The target is an Rrf2 family transcriptional regulator from Pseudomonadota: MQLMVSTDIALRTLIYLGQKNATATIQEVATACNISKTHLMKVVMTLVGANLLVSERGRNGGVRLALEPRDLSIGTVVRLMENNLALVVCMKGDAPTDSCPLLPRCRLKGVFSQAQDAFLASLDQSSLADLLA

The starting design is a 63-residue minibinder: PSKEELFRMYLKEMNEIVDSVSEEEFDDFERIFNLLQDDPVANVKELERFMARAAARLAREAQ

The site centres on a nonpolar helical patch of the target, made of M41, M45 and V48, with K37, K42, strand residue S55 and loop residue R57 around it. The binder lays its first two helices across this surface. All structures and outcomes here are model predictions, not experimental results.

We begin with F26R, in binder helix 2, where the phenylalanine rests against target K37, T38 and M41. Predicted binding is weaker than that of the start, which remains the incumbent, the best design so far. The variant cannot be placed reliably, but a positive charge probably sits poorly beside target K37.

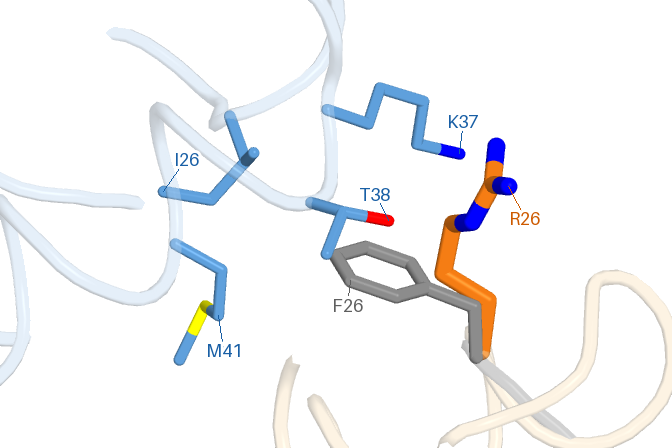
F26R is overlaid on the earlier pose, with the old side chain gray, the new one orange and target I26, K37, T38 and M41 blue. Here and below, any dashes link polar atoms that lie close in one sampled model; the text follows the consensus of the predictions, so the two can differ.

L11P replaces a helix 1 leucine that touches target M45. Were the binder to take it on, the expected result would be a large loss of binding. No dependable pose emerges. Proline lacks a backbone amide hydrogen and likely disrupts the helix.

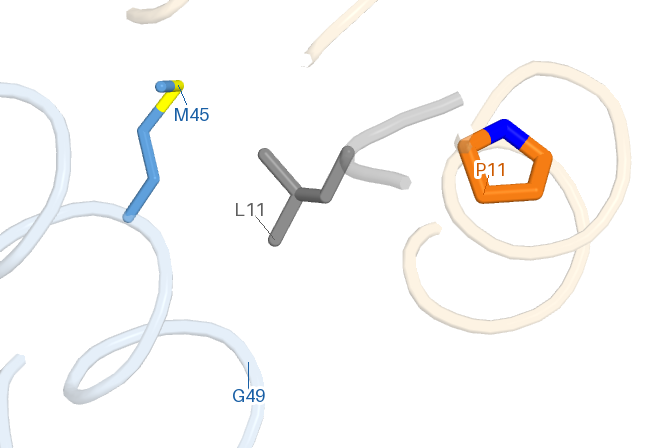
L11P is overlaid on the earlier pose beside target M45 and G49.

N34H changes a helix 2 asparagine that hydrogen-bonds to target S55. Computed affinity increases, and this becomes the incumbent. Histidine keeps the bond and also lies against target G62, while binder F33 gains target V44. The ring seems to add packing without sacrificing the polar contact.

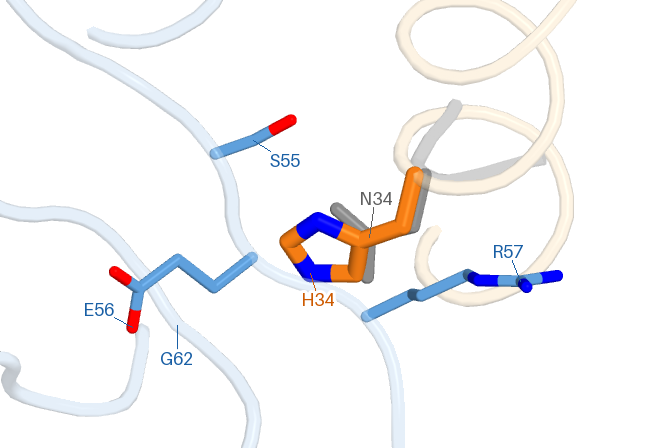
N34H is shown with target S55, E56, R57 and G62.

M14Y alters a helix 1 methionine that leans on target M45 in the incumbent. This variant is predicted to bind far more weakly. Its placement is uncertain, though a rigid ring may not fit where a flexible chain does.

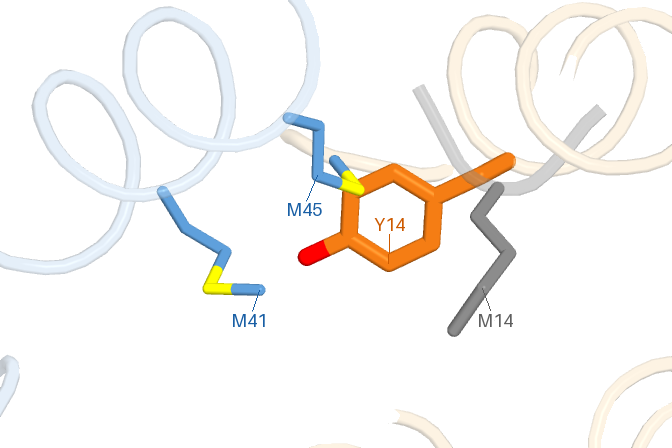
M14Y is overlaid on the earlier pose near target M41 and M45.

R8Q and N15L come together in helix 1. The arginine hydrogen-bonds to the backbone of target G49; the asparagine bonds to that of target K42 and touches K42 and M45. Adopting both would improve modelled binding, so both are carried forward. Glutamine keeps the backbone bond and settles against G49, while leucine contacts M45. Binder E30 gains target M41, and binder F33 loses target V44. Leucine plausibly suits the nonpolar patch, but neither edit can be credited alone.

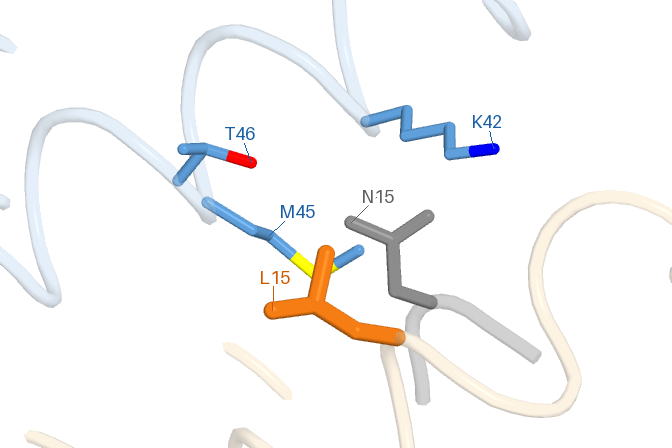
N15L is shown with target K42, M45 and T46.

F33A removes a helix 2 ring that spans target M41, M45, V48 and S55. Predicted affinity drops sharply. There is no trustworthy pose, and I suspect a methyl group leaves the middle of the patch uncovered.

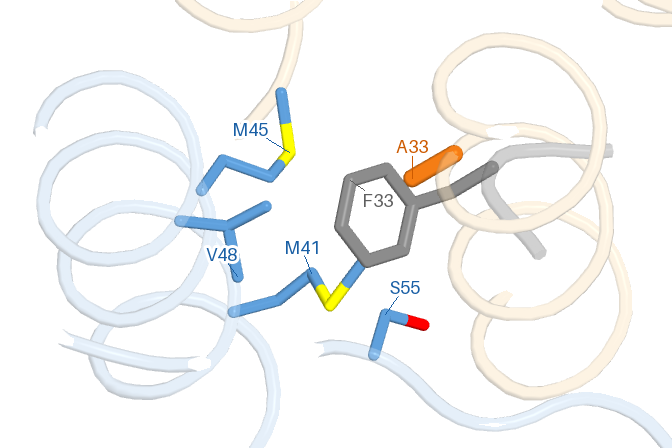
F33A is shown with target M41, M45, V48 and S55.

V18R and F26Y change a helix 1 valine lying against target K42 and M45, and the ring against target K37, T38 and M41. Computed binding is far weaker than the incumbent's, with no convincing placement. Charge near K42 or a crowded hydroxyl could be responsible; the pair does not tell us which.

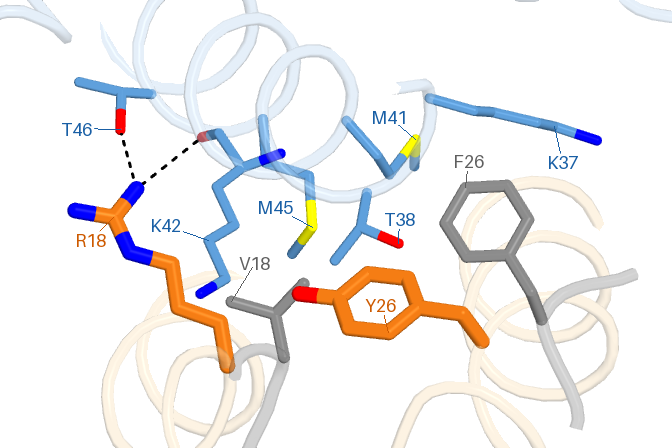
F26Y and V18R are shown with target K37, T38, M41, K42 and M45.

F26M replaces that same ring against target K37, T38 and M41. With methionine there, binding is expected to improve, and the edit joins the incumbent. The partners are unchanged, so contacts alone do not explain the gain. Perhaps a flexible, uncharged chain fits them more comfortably.

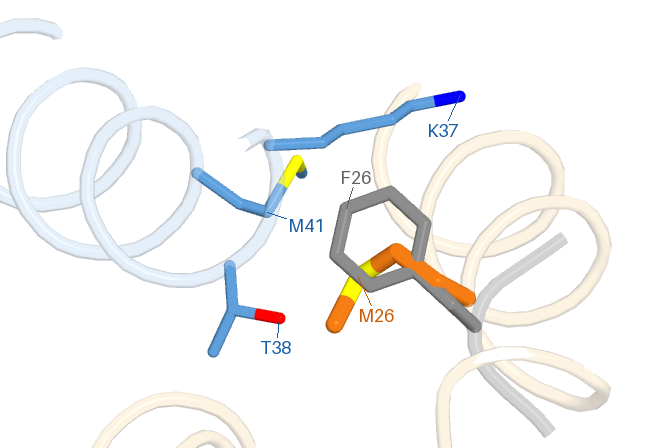
F26M is shown with target K37, T38 and M41.

D38W replaces a helix 2 aspartate that lies against target R57 and forms a salt bridge with it. Predicted binding is essentially unchanged, so the aspartate stays. Tryptophan keeps the packing without the bridge, while binder Q37 gains hydrogen bonds to target S55, which may compensate.

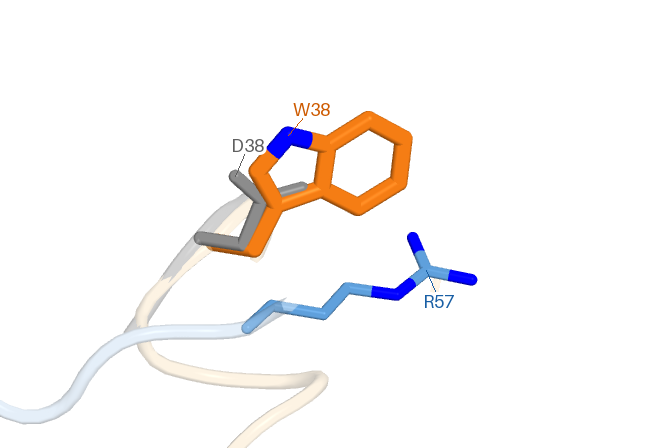
D38W is shown with target R57.

F33T puts threonine in place of the ring lying across target M41, M45, V48 and S55. This variant's modelled binding is far weaker than the incumbent's. It cannot be positioned with confidence, but a short, polar side chain presumably cannot cover the patch.

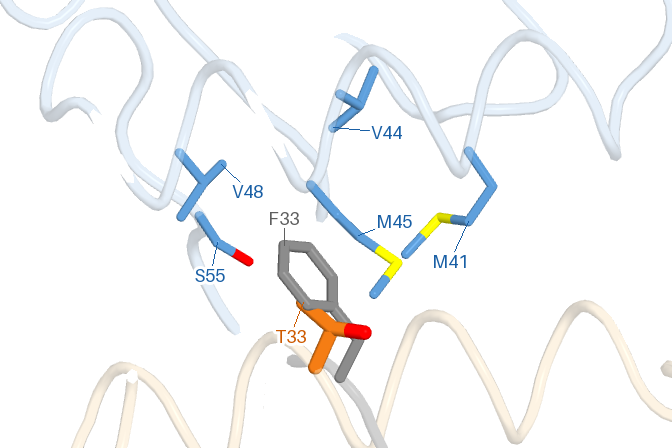
F33T is shown with target M41, V44, M45, V48 and S55.

Q37A shortens a helix 2 glutamine touching target S55, and A52K accompanies it in helix 3, where the alanine has no lasting target contact. Taking on both would strengthen predicted binding, and both are kept. Binder A37 only grazes the serine and K52 finds no stable partner, leaving the gain unexplained and attributable only to the pair.

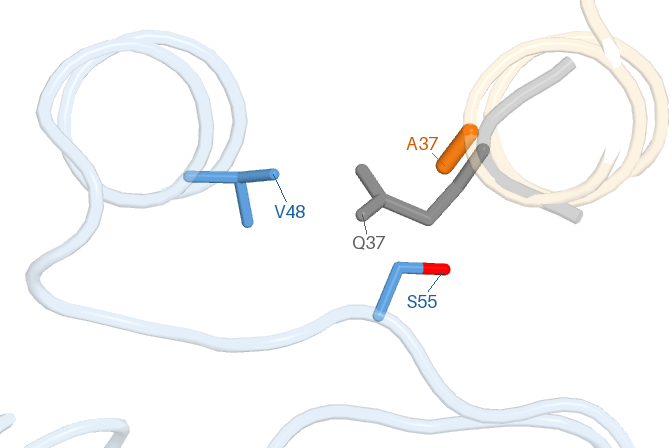
Q37A is shown with target V48 and S55.

E4S and E30D alter two glutamates. The first, in helix 1, brushes target N51; the second, in helix 2, touches target I26 and M41 and pairs with K37. Computed affinity hardly changes, and neither edit is retained. Serine makes no persistent contact, while aspartate keeps the bridge and M41 but trades packing on I26 for K37. Binder H34 moves its hydrogen bond from target S55 to the G62 backbone and replaces binder F33 in packing against S55. These exchanges apparently balance.

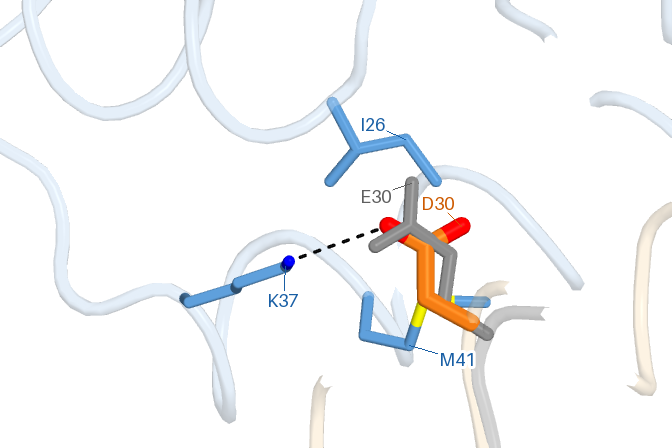
E30D is shown with target I26, K37 and M41.

V18I adds a carbon to the helix 1 valine resting on target K42 and M45. Predicted binding is on par with the incumbent's, so valine stays. Isoleucine keeps K42 and exchanges M45 for M41, suggesting room for a slightly larger aliphatic group but no reward for it.

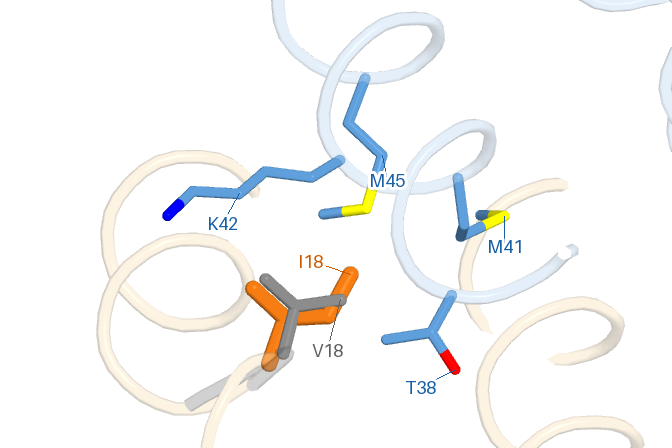
V18I is shown with target T38, M41, K42 and M45.

F33Y adds a hydroxyl to the ring that meets target M41, M45, V48 and S55. Were the binder to adopt it, modelled binding would fall steeply. Tyrosine keeps M41 and S55, reaches target I26 and hydrogen-bonds to S55 and the G62 backbone, but leaves M45 and V48. Binder H34 also loses its hold on S55 and G62. The hydroxyl seems to draw the ring off the nonpolar patch and into competition with the histidine.

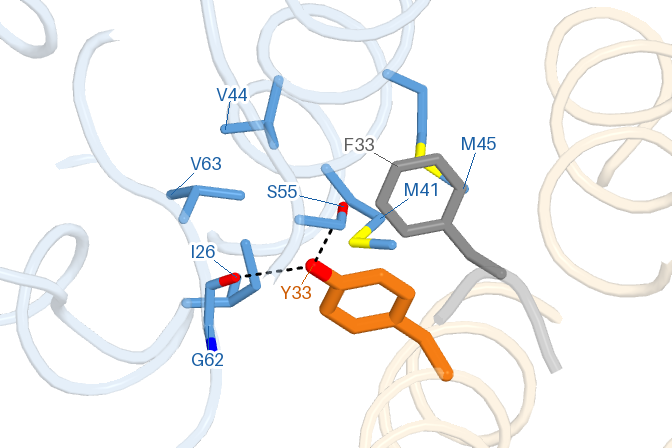
F33Y is shown with target I26, M41, M45, S55 and G62.

L11F and L15F replace two helix 1 leucines, both touching target M45 and the second also K42 in the incumbent. Expected affinity decreases greatly. Both rings reach M45, but the pose shifts. Binder F7 moves from target V48 to S55, and the salt bridges from binder D19 and D27 to target K42 and K37 are lost. The added bulk probably pushes the binder out of register, though neither ring can be blamed alone.

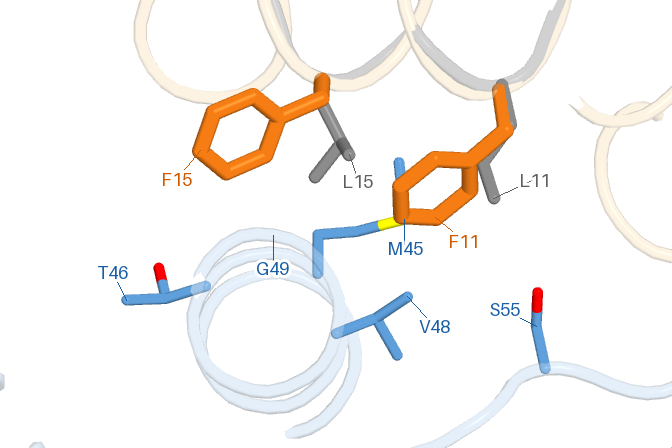
L15F and L11F are shown with the old binder overlaid on the new pose, beside target M45, T46, V48, G49 and S55.

Q8M and D19E, both in helix 1, change the glutamine that touches target G49 and bonds to its backbone, and the aspartate paired with target K42. Computed binding roughly matches the incumbent's, and neither is carried forward. Methionine stays against G49 without the hydrogen bond, and glutamate preserves the bridge. That bond may be dispensable, unless the two edits offset each other.

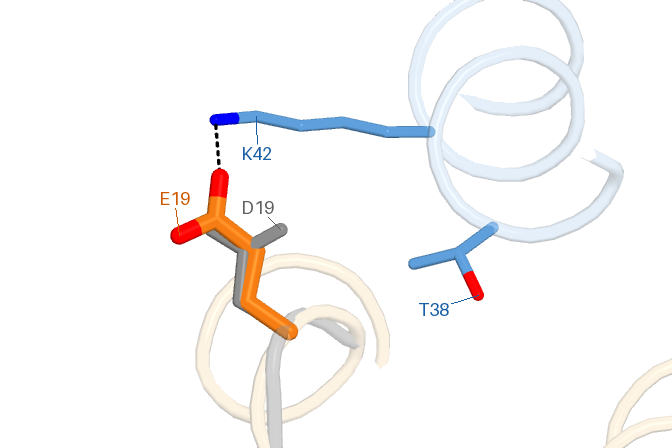
D19E is shown with target T38 and K42.

D38E lengthens the helix 2 acid paired with target R57. Making this edit would leave predicted binding about the same, so the incumbent stands. Glutamate keeps both the packing and the salt bridge, probably because a flexible arginine accommodates either length.

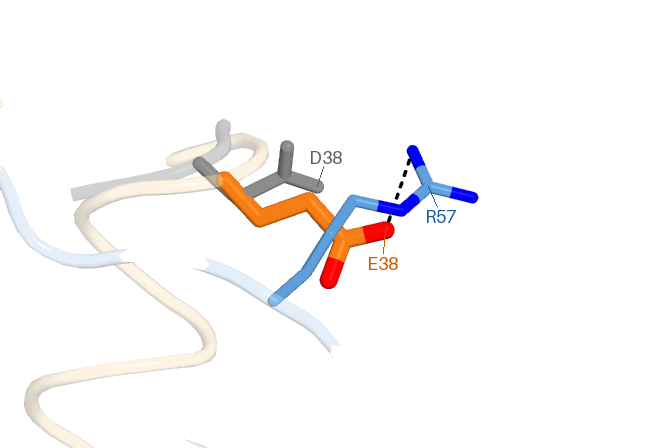
D38E is shown with target R57.

The best design overall carries R8Q, N15L, F26M, N34H, Q37A and A52K. It is predicted to bind far better than the start, and its interface is modelled with confidence. Its sequence is: PSKEELFQMYLKEMLEIVDSVSEEEMDDFERIFHLLADDPVANVKELERFMKRAAARLAREAQ

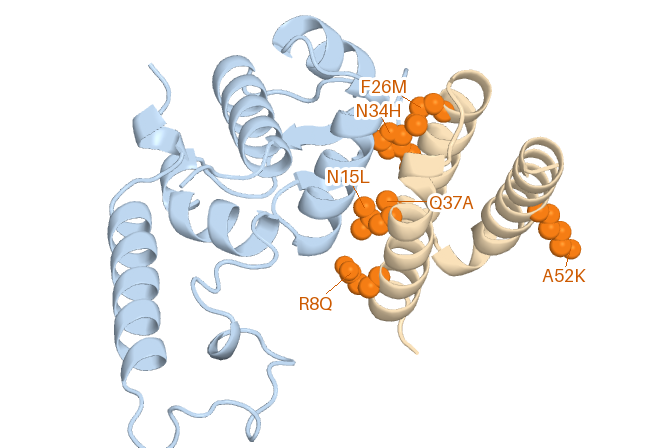
The final complex has the target in pale blue and the binder in pale orange, with side chains that differ from the start as orange spheres.

The predictions favor a closely fitted nonpolar cover for target M41, M45 and V48. At its centre is binder F33, where alanine, threonine and tyrosine all fare far worse. Around it lie binder F7 and F29, neither varied here, and the aliphatic L11, L15 and V18, the last of which can also be isoleucine. Binder position 26 does better with methionine than with phenylalanine or arginine, and position 34 with a histidine that reaches both target S55 and G62.

At the rim, the favored design sets binder D19 against target K42, binder D27 and E30 against target K37, and binder D38 against target R57. Acid length seems to matter little where it is varied, and position 38 even tolerates tryptophan. The predictions argue against proline at binder position 11, tyrosine at 14, phenylalanines at 11 and 15 together, arginine at 26, and V18R combined with F26Y.